# Redesigning a nanobody against an Anaerolineae DnaJ domain-containing protein

The target was a DnaJ domain-containing protein from an Anaerolineae bacterium.

Target sequence: MLQDAKLDIAYKQLGLTRDAVEDDVKSAFRKLARECHPDVSHLPKEEAEHRFRAIIEAYTYIRTTNGW

Starting nanobody, numbered sequentially rather than by an antibody scheme: DVQLVESGGGSVQAGGSLRLSCAASGKYFELKIFGWFRQAPGKEREGVAAGLSNVDLTYYADSVKGRFTVSLDNAENTVYLQMNSLKPEDTALYYCAAGNNYHIAALSPSYYDYWGQGTQVTVSS

The predicted pose of the binder on its target:
């Protein structure tokens, strides 16, 4: 699996590009995670949960890959 | 295969503080969520506080916001609940829980795979 392609996908999941700094990544993650909350989201509960997990997986992959 | 052991419960007067601890042992793989739940006599078990490992997200019941803080010590595989400004209404058996998957607003008991046996907290007026 190509690490560069997977990393690009992870940044895109957070609405960012590879040049985002750690604080931008953290802020994007927090915003997107808050938007998945049942009180805010327009998505069905199961779909909101799936999106939430995707956002967390993207964020944790970026942190691990960058050593943050 | 994972065991959770709570400690730190006890009796305290209203306005006081307690710190609960929950040590996880067993498998060495990462647990994704940790939570604290409580059950008072005659009531259903309710979520109190939860944290997601390796991300800076925590969730609190409205009744404890600003008074309770959940935190995780990754090195000791231990989660804490700092309880300040305690009220008689906080009296309950407090359970630690952990789960294998991330969940949004992780205050539902159904999200958790592993449970401790509970530690009693009693707040007198």
């Amino acid at each position: 699996m190509l690490q560069d392609a997977k990393l690009d996908i992870a940044y895109k999941q957070l609405g960012l590009t590879r040049d985002a700094v750690e604080d931008d990544v953290k802020s994007a993650f927090r915003k997107l995670a808050r938007e998945c909350h049942p009180d805010v989201s327009h998505l069905p509960k199961e779909e909101a949960e799936h999106r939430f997990r995707a956002i967390i997986e993207a964020y944790t992959y970026i942190r691990t890959t960058n050593g943050w | 295969d994972v065991q959770l052991v709570e400690s730190g419960g006890g009796s305290v007067q209203a306005g006081g503080s307690l710190r609960l601890s929950c040590a996880a042992s067993g498998k060495y793989f990462e647990l994704k969520i940790f939570g604290w739940f409580r059950q008072a006599p005659g009531k259903e078990r309710e979520g109190v506080a939860a944290g997601l490992s390796n991300v800076d997200l925590t969730y609190y019941a409205d009744s404890v916001k600003g008074r309770f803080t959940v935190s995780l010590d990754n090195a000791e595989n231990t989660v804490y609940l700092q309880m300040n400004s305690l009220k008689p209404e906080d009296t309950a058996l407090y359970y630690c829980a952990a789960g294998n998957n991330y969940h949004i607003a992780a205050l539902s008991p159904s999200y958790y795979d592993y449970w401790g046996q509970g530690t009693q907290v009693t707040v007198s007026s």

All structures and binding outcomes here were computed, and none was measured.

## Design 1

The binder received N54->S in CDR2, and Y102->R and H103->R in CDR3. N54 and Y102 had made backbone hydrogen bonds to target R63 and R53, respectively. Y102 also lay against target I56, while H103 grazed E49, F52 and R53.

The variant was predicted to lose affinity against the starting baseline. It could not be placed reliably, perhaps because target R53 repelled the arginines.

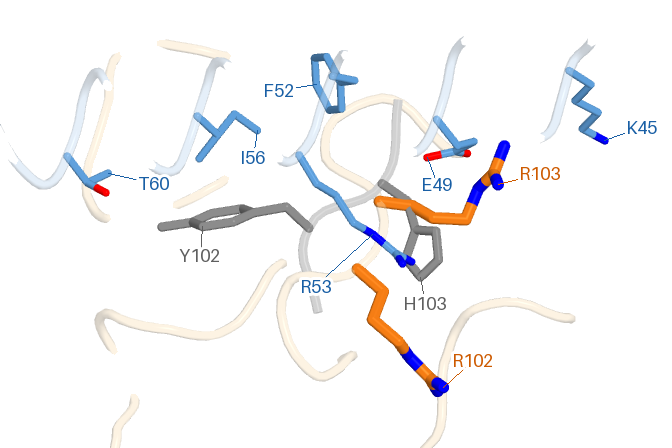
Y102->R and H103->R overlaid on the baseline pose near target E49, F52 and R53, with old side chains gray, new ones orange and target residues blue. In every panel, a dashed line is a polar contact in that particular model; the description keeps to bonds found in a majority of the models.

## Design 2

Next came N54->K, D56->M, Y102->W and A105->P. Binder D56 had formed a salt bridge and backbone hydrogen bond with target R30, and A105 had touched target H37.

Predicted affinity fell, and no convincing complex emerged. Methionine cannot form that salt bridge, though any of the mutations could have been responsible.

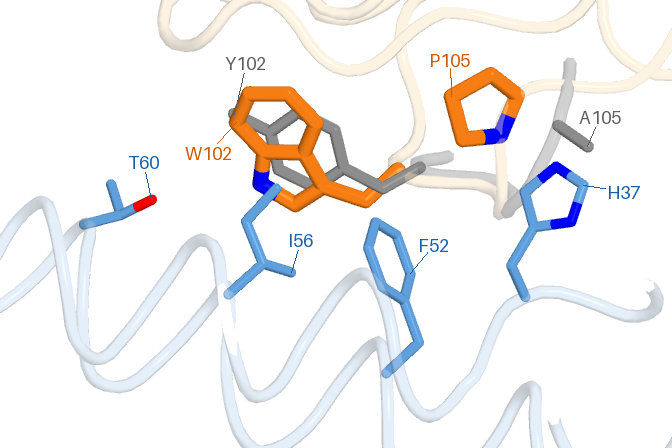
Y102->W and A105->P near target H37, F52 and I56.

## Design 3

N54->K was combined with H103->L and Y111->R. Binder N54 had bonded to target R63, while H103 and Y111 had only brushed the helix carrying target E49.

This sequence was predicted to bind more loosely. Its position was uncertain, but lysine beside target R63 may have been unfavorable.

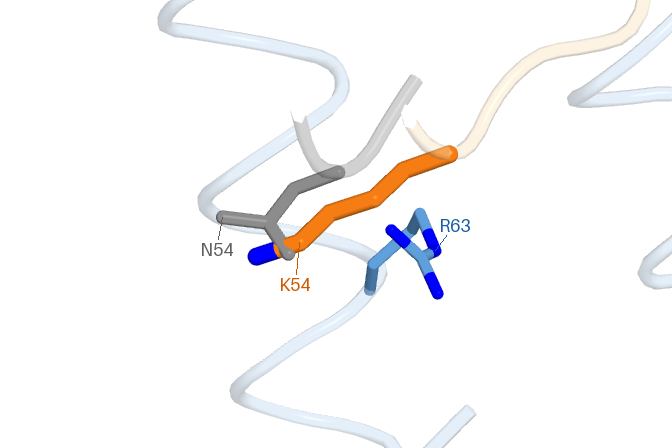
N54->K beside target R63.

## Design 4

The mutations were L57->M, Y102->F and I104->F. Binder L57 had rested on target F29 and F52, Y102 on I56, and I104 among C36, H37, P38, E49 and F52.

Per the model, these probably lowered affinity. No dependable pose was found; a phenyl ring may have been too bulky for the enclosed site at 104.

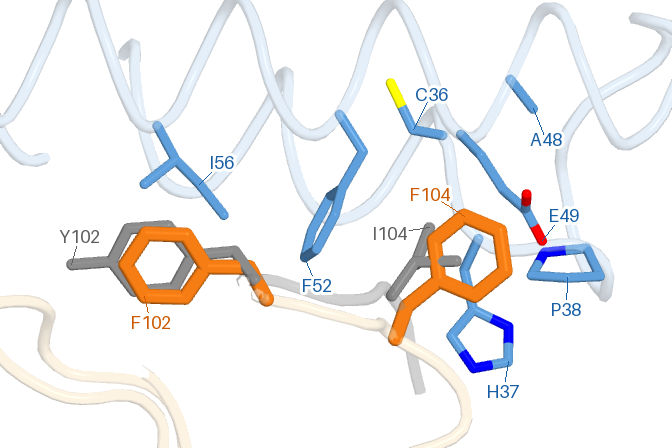
I104->F and Y102->F near target C36, H37, F52 and I56.

## Design 5

D56->S, Y102->E and I104->V altered the binder's contacts with target R30, I56 and the pocket around C36, respectively.

The variant was expected to lose affinity, and its docking was unresolved. Giving up a salt bridge while trimming hydrophobic surface could explain that.

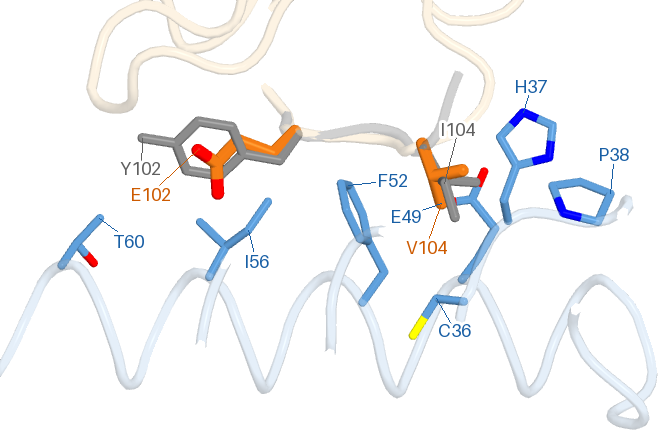
I104->V and Y102->E overlaid on the baseline pose near target C36, F52 and I56.

## Design 6

D56->E lengthened the binder's acidic partner for target R30.

Predicted affinity stayed about where it was, and the baseline was retained. Glutamate kept the salt bridge but lost the backbone hydrogen bond and packing, suggesting that charge mattered more than exact fit.

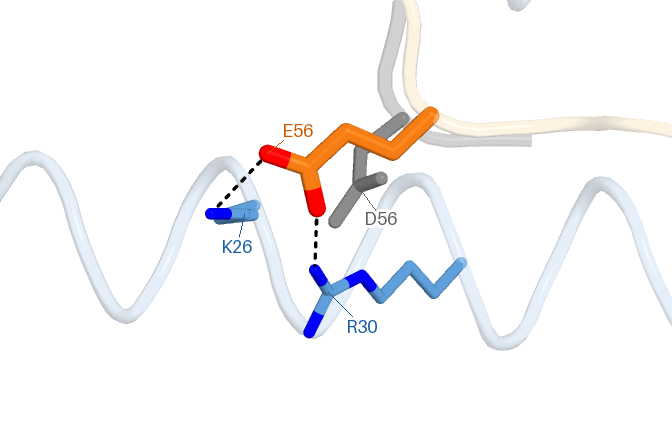
D56->E near target K26 and R30.

## Design 7

D56->K reversed the charge facing target R30, while Y102->E and I104->M replaced the binder side chains lying on target I56 and F52.

The sequence bound more loosely in the prediction, with no trustworthy pose. Repulsion from R30 and a charge against hydrophobic I56 were both plausible causes.

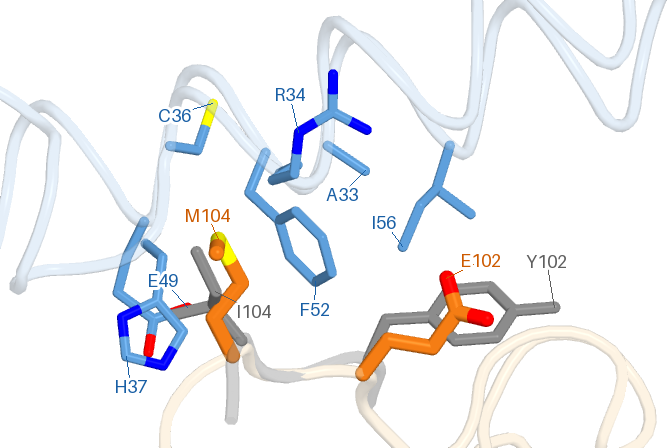
I104->M and Y102->E overlaid on the baseline pose near target H37, F52 and I56.

## Design 8

I104->P changed only the CDR3 residue nestled among target C36, H37, P38, E49 and F52.

Per the model, this probably boosted affinity, and it became the baseline. Proline itself touched less, keeping C36 and F52. However, binder H103 gained a hydrogen bond to target E49, Y102 reached F52, and L57 reached R30. Proline restricts the backbone, so it may have held the loop in a shape that suited its neighbors.

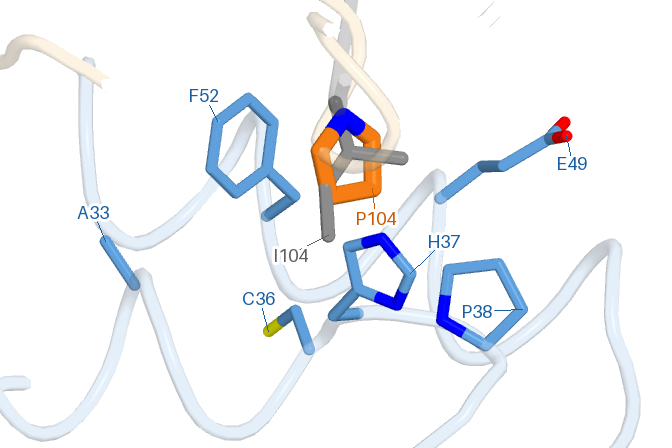
I104->P near target C36, H37 and F52.

## Design 9

CDR3 received H103->S, A105->F, S108->R and Y111->K. In the baseline, H103 and Y111 hydrogen-bonded to target E49 and K45, respectively, A105 touched P38, and S108 had no steady partner.

The variant was predicted to gain affinity, and all four mutations were carried forward. S103 kept the bond to E49, K111 formed a salt bridge with it, and F105 spread across target P38, K45, A48 and E49. Binder Y59 also met target H37. These gains apparently outweighed placing R108 and K111 near the like-charged target K45, though no mutation could be credited individually.

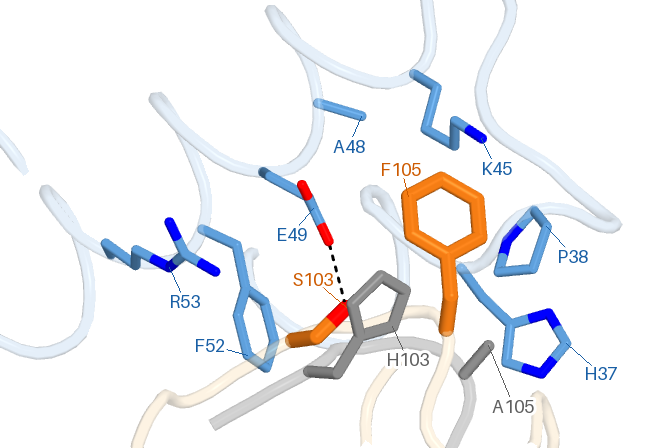
A105->F and H103->S near target P38, K45, A48 and E49.

## Design 10

The binder took V55->I, D56->P, Y59->Q and K111->N. The old residues had contacted target F29, R30, H37 and E49, respectively.

Predicted affinity fell sharply. I55 reached further, to target I56 and Y59, and Q59 hydrogen-bonded to H37. But the salt bridges to R30 and E49 disappeared, which probably cost more than those contacts returned.

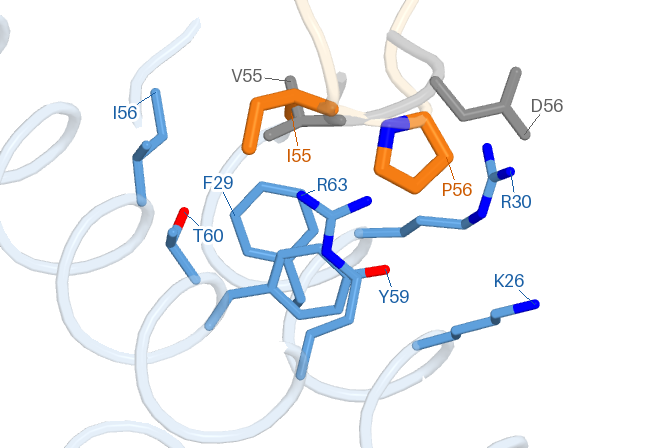
V55->I and D56->P near target F29, R30, I56 and Y59.

## Design 11

V55->L and L57->M changed binder residues on target F29, while P104->G removed the ring resting on C36, E49 and F52.

This sequence was predicted to bind far more loosely. L55 and M57 maintained their packing, but G104 offered only backbone hydrogen bonds to target H37 and E49, and binder Y102 left F52. A more flexible loop and an emptied pocket were likely contributors.

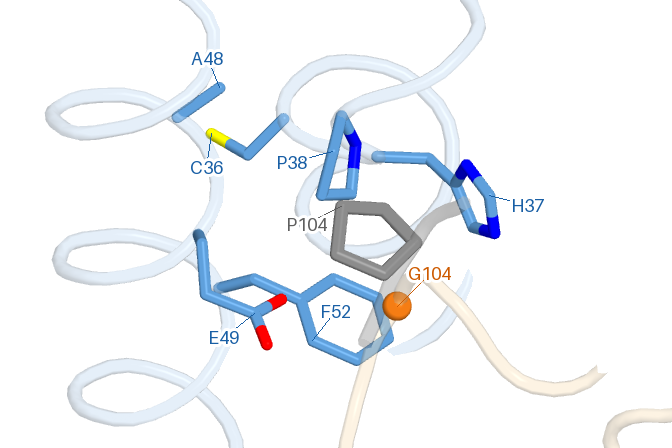
P104->G near target C36, H37, E49 and F52.

## Design 12

F29->S and E30->S changed CDR1 residues with no lasting target contact, and N101->R changed a CDR3 residue that skimmed target R53.

Per the model, the combination probably boosted affinity, making it the new baseline. The serines stayed clear of the target, while R101 lay against R53. Arginines can stack despite their like charges, but these contacts did not clearly explain the gain, and CDR1 may have acted indirectly.

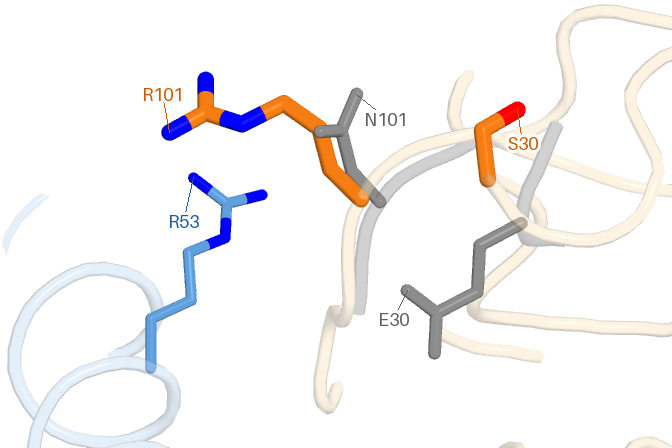
N101->R and E30->S, with target R53.

## Design 13

The mutations were Y59->F, R101->I, P104->T and F105->M. Binder Y59 had touched target H37, R101 had met R53, and P104 and F105 had covered the surface from C36 to F52.

The variant was expected to lose much of its affinity. F59 and I101 kept their partners, and T104 hydrogen-bonded to target E49. However, M105 lost P38 and K45, and binder K111 lost its salt bridge. The new hydrogen bonding seemed a poor exchange for ring packing and charge pairing.

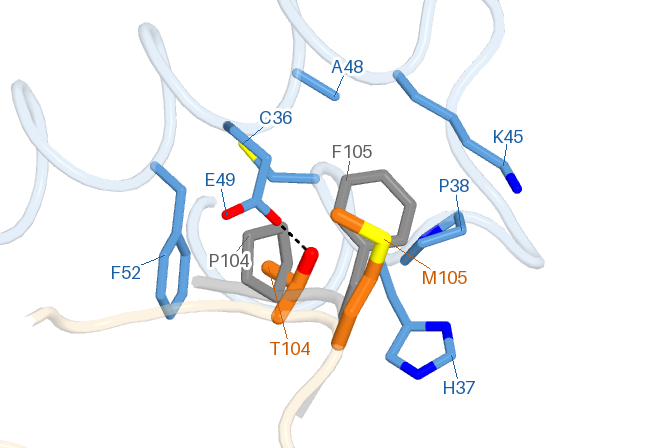
P104->T and F105->M near target P38, K45, E49 and F52.

## Design 14

G99->A added a methyl group at the base of CDR3, where glycine had no steady target contact.

Computed affinity fell. Alanine made no contact either, so the interface offered no explanation; the loop may need glycine's small size or backbone freedom.

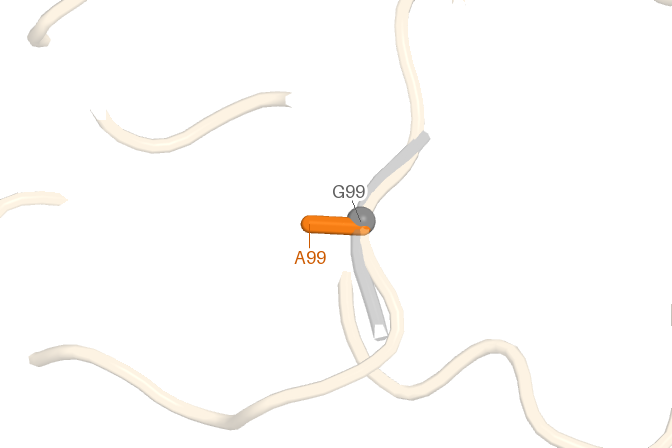
G99->A, with no target residue close enough to draw.

## Design 15

L52->G removed the CDR2 side chain that leaned on target F52.

The sequence was predicted to bind much more loosely. Glycine no longer reached the target, suggesting that this hydrophobic contact, or leucine's support of the loop, was important.

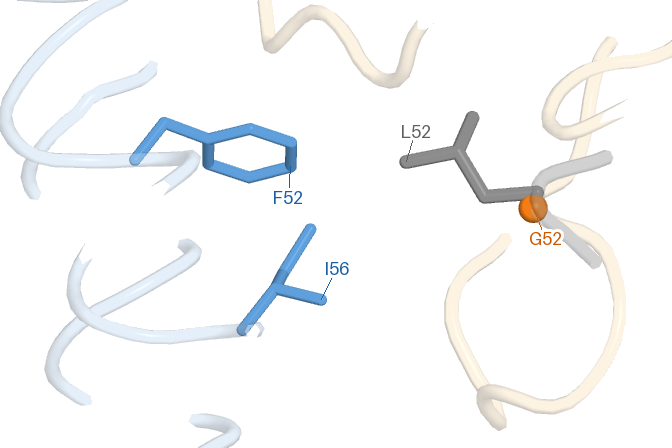
L52->G near target F52 and I56.

## Design 16

N54->G accompanied G99->A and S110->E. Of the old binder residues, only N54 had engaged the target, at R63.

Per the model, these probably lowered affinity. G54 retained the backbone hydrogen bond, while A99 and E110 made no stable contact. G99->A had been unfavorable alone and might account for the loss.

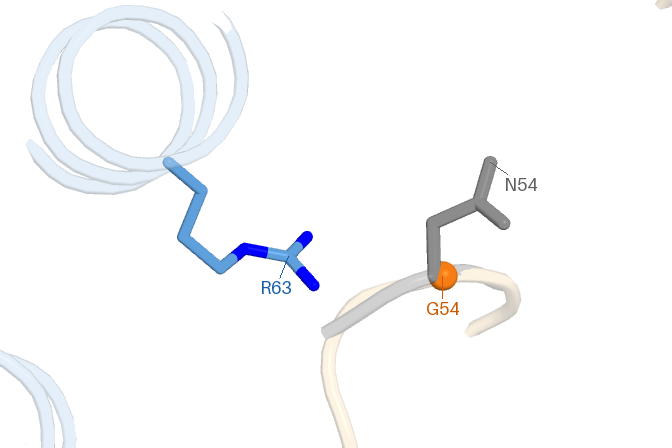
N54->G beside target R63.

## Design 17

N54->S and Y102->N came with the reversion P104->I. Binder N54 had bonded to target R63, Y102 had covered F52 and I56, and P104 had met C36, E49 and F52.

The variant was predicted to lose affinity. The backbone bonds to R63 and R53 survived, but N102 lost target F52, binder L57 left A33, and binder Y59 left H37. This fitted the idea that proline helped seat the surrounding residues, although losing the tyrosine ring could also have mattered.

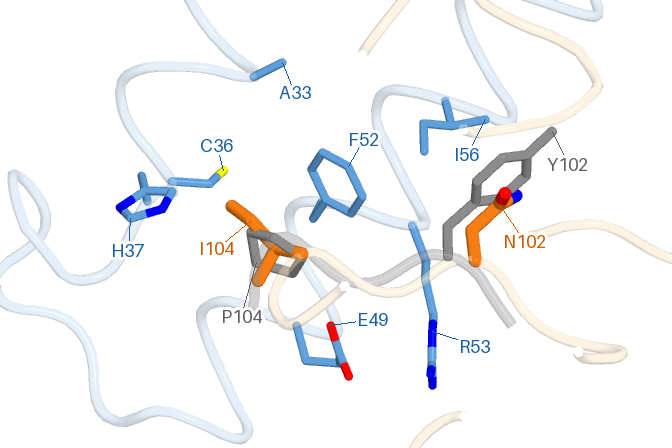
P104->I and Y102->N near target C36, H37, F52 and I56.

## Design 18

The binder received N54->Q, V55->K, D56->W and F105->E, at positions contacting target R63, F29, R30 and the P38/K45/E49 patch, respectively.

Predicted affinity dropped steeply, and no credible complex formed. Putting charges at hydrophobic contacts while removing the partner of R30 probably contributed.

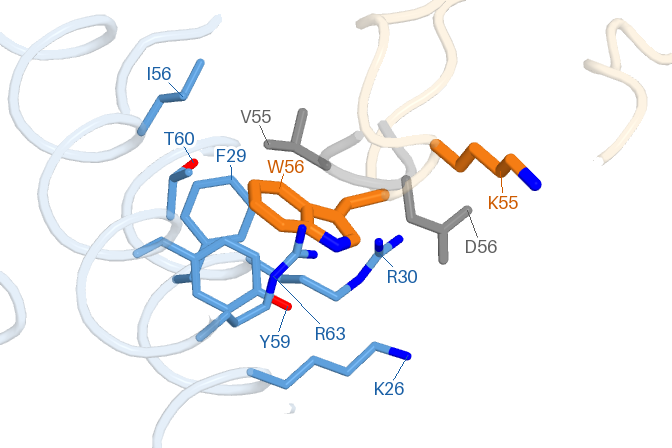
V55->K and D56->W overlaid on the baseline pose near target F29, R30 and Y59.

## Design 19

L52->F enlarged the binder residue on target F52, while S103->K and K111->R changed the polar partners of target E49.

This sequence was predicted to bind far more loosely and could not be docked with confidence. Crowding at F52, or repulsion between K103 and target R53, may have been responsible.

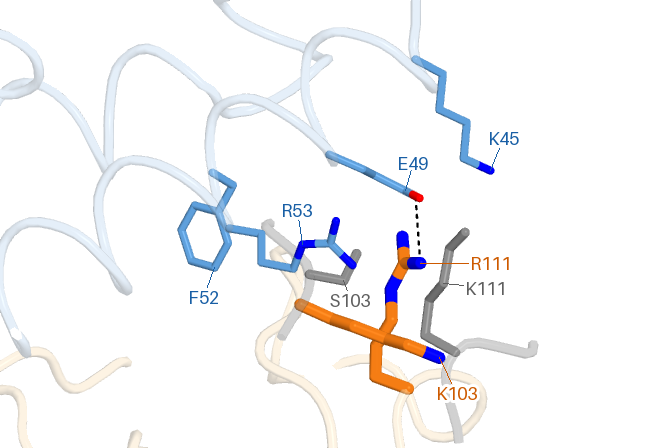
K111->R and S103->K near target K45, E49 and R53.

## What the predictions favor

Design 12 was the best overall, combining F29->S, E30->S, N101->R, H103->S, I104->P, A105->F, S108->R and Y111->K. Its predicted binding was far better than the starting nanobody's, with moderate confidence in the interface.

Final sequence: DVQLVESGGGSVQAGGSLRLSCAASGKYSSLKIFGWFRQAPGKEREGVAAGLSNVDLTYYADSVKGRFTVSLDNAENTVYLQMNSLKPEDTALYYCAAGNRYSPFALRPSKYDYWGQGTQVTVSS

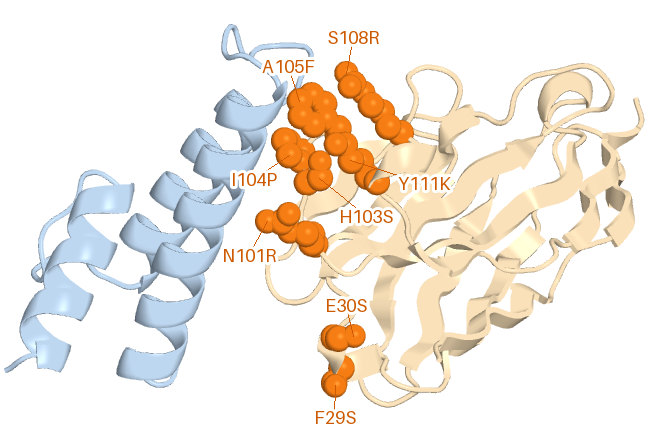
The final complex, with the target pale blue, the binder pale orange and side chains that differ from the start as orange spheres.

The predictions favored hydrophobic cover for target F29 and F52, supplied by binder L52, V55, L57 and Y102, with proline at 104 against target C36 and F52. Single mutations supported L52 and P104 directly, along with G99 at the loop's base.

Around that core, the evidence came mostly from combined mutations. It favored an aromatic ring at binder 105 over target P38 and K45, an acid at 56 for target R30, and a small hydrogen-bonding residue at 103 plus lysine at 111 for target E49. Binder 54 and 102 held target R63 and R53 through backbone bonds.

The models argued against shrinking the hydrophobic core, putting charges into it, or giving up the salt bridges. Positive charge was tolerated at binder 101 and 108, but extra contacts alone did not guarantee better predicted binding.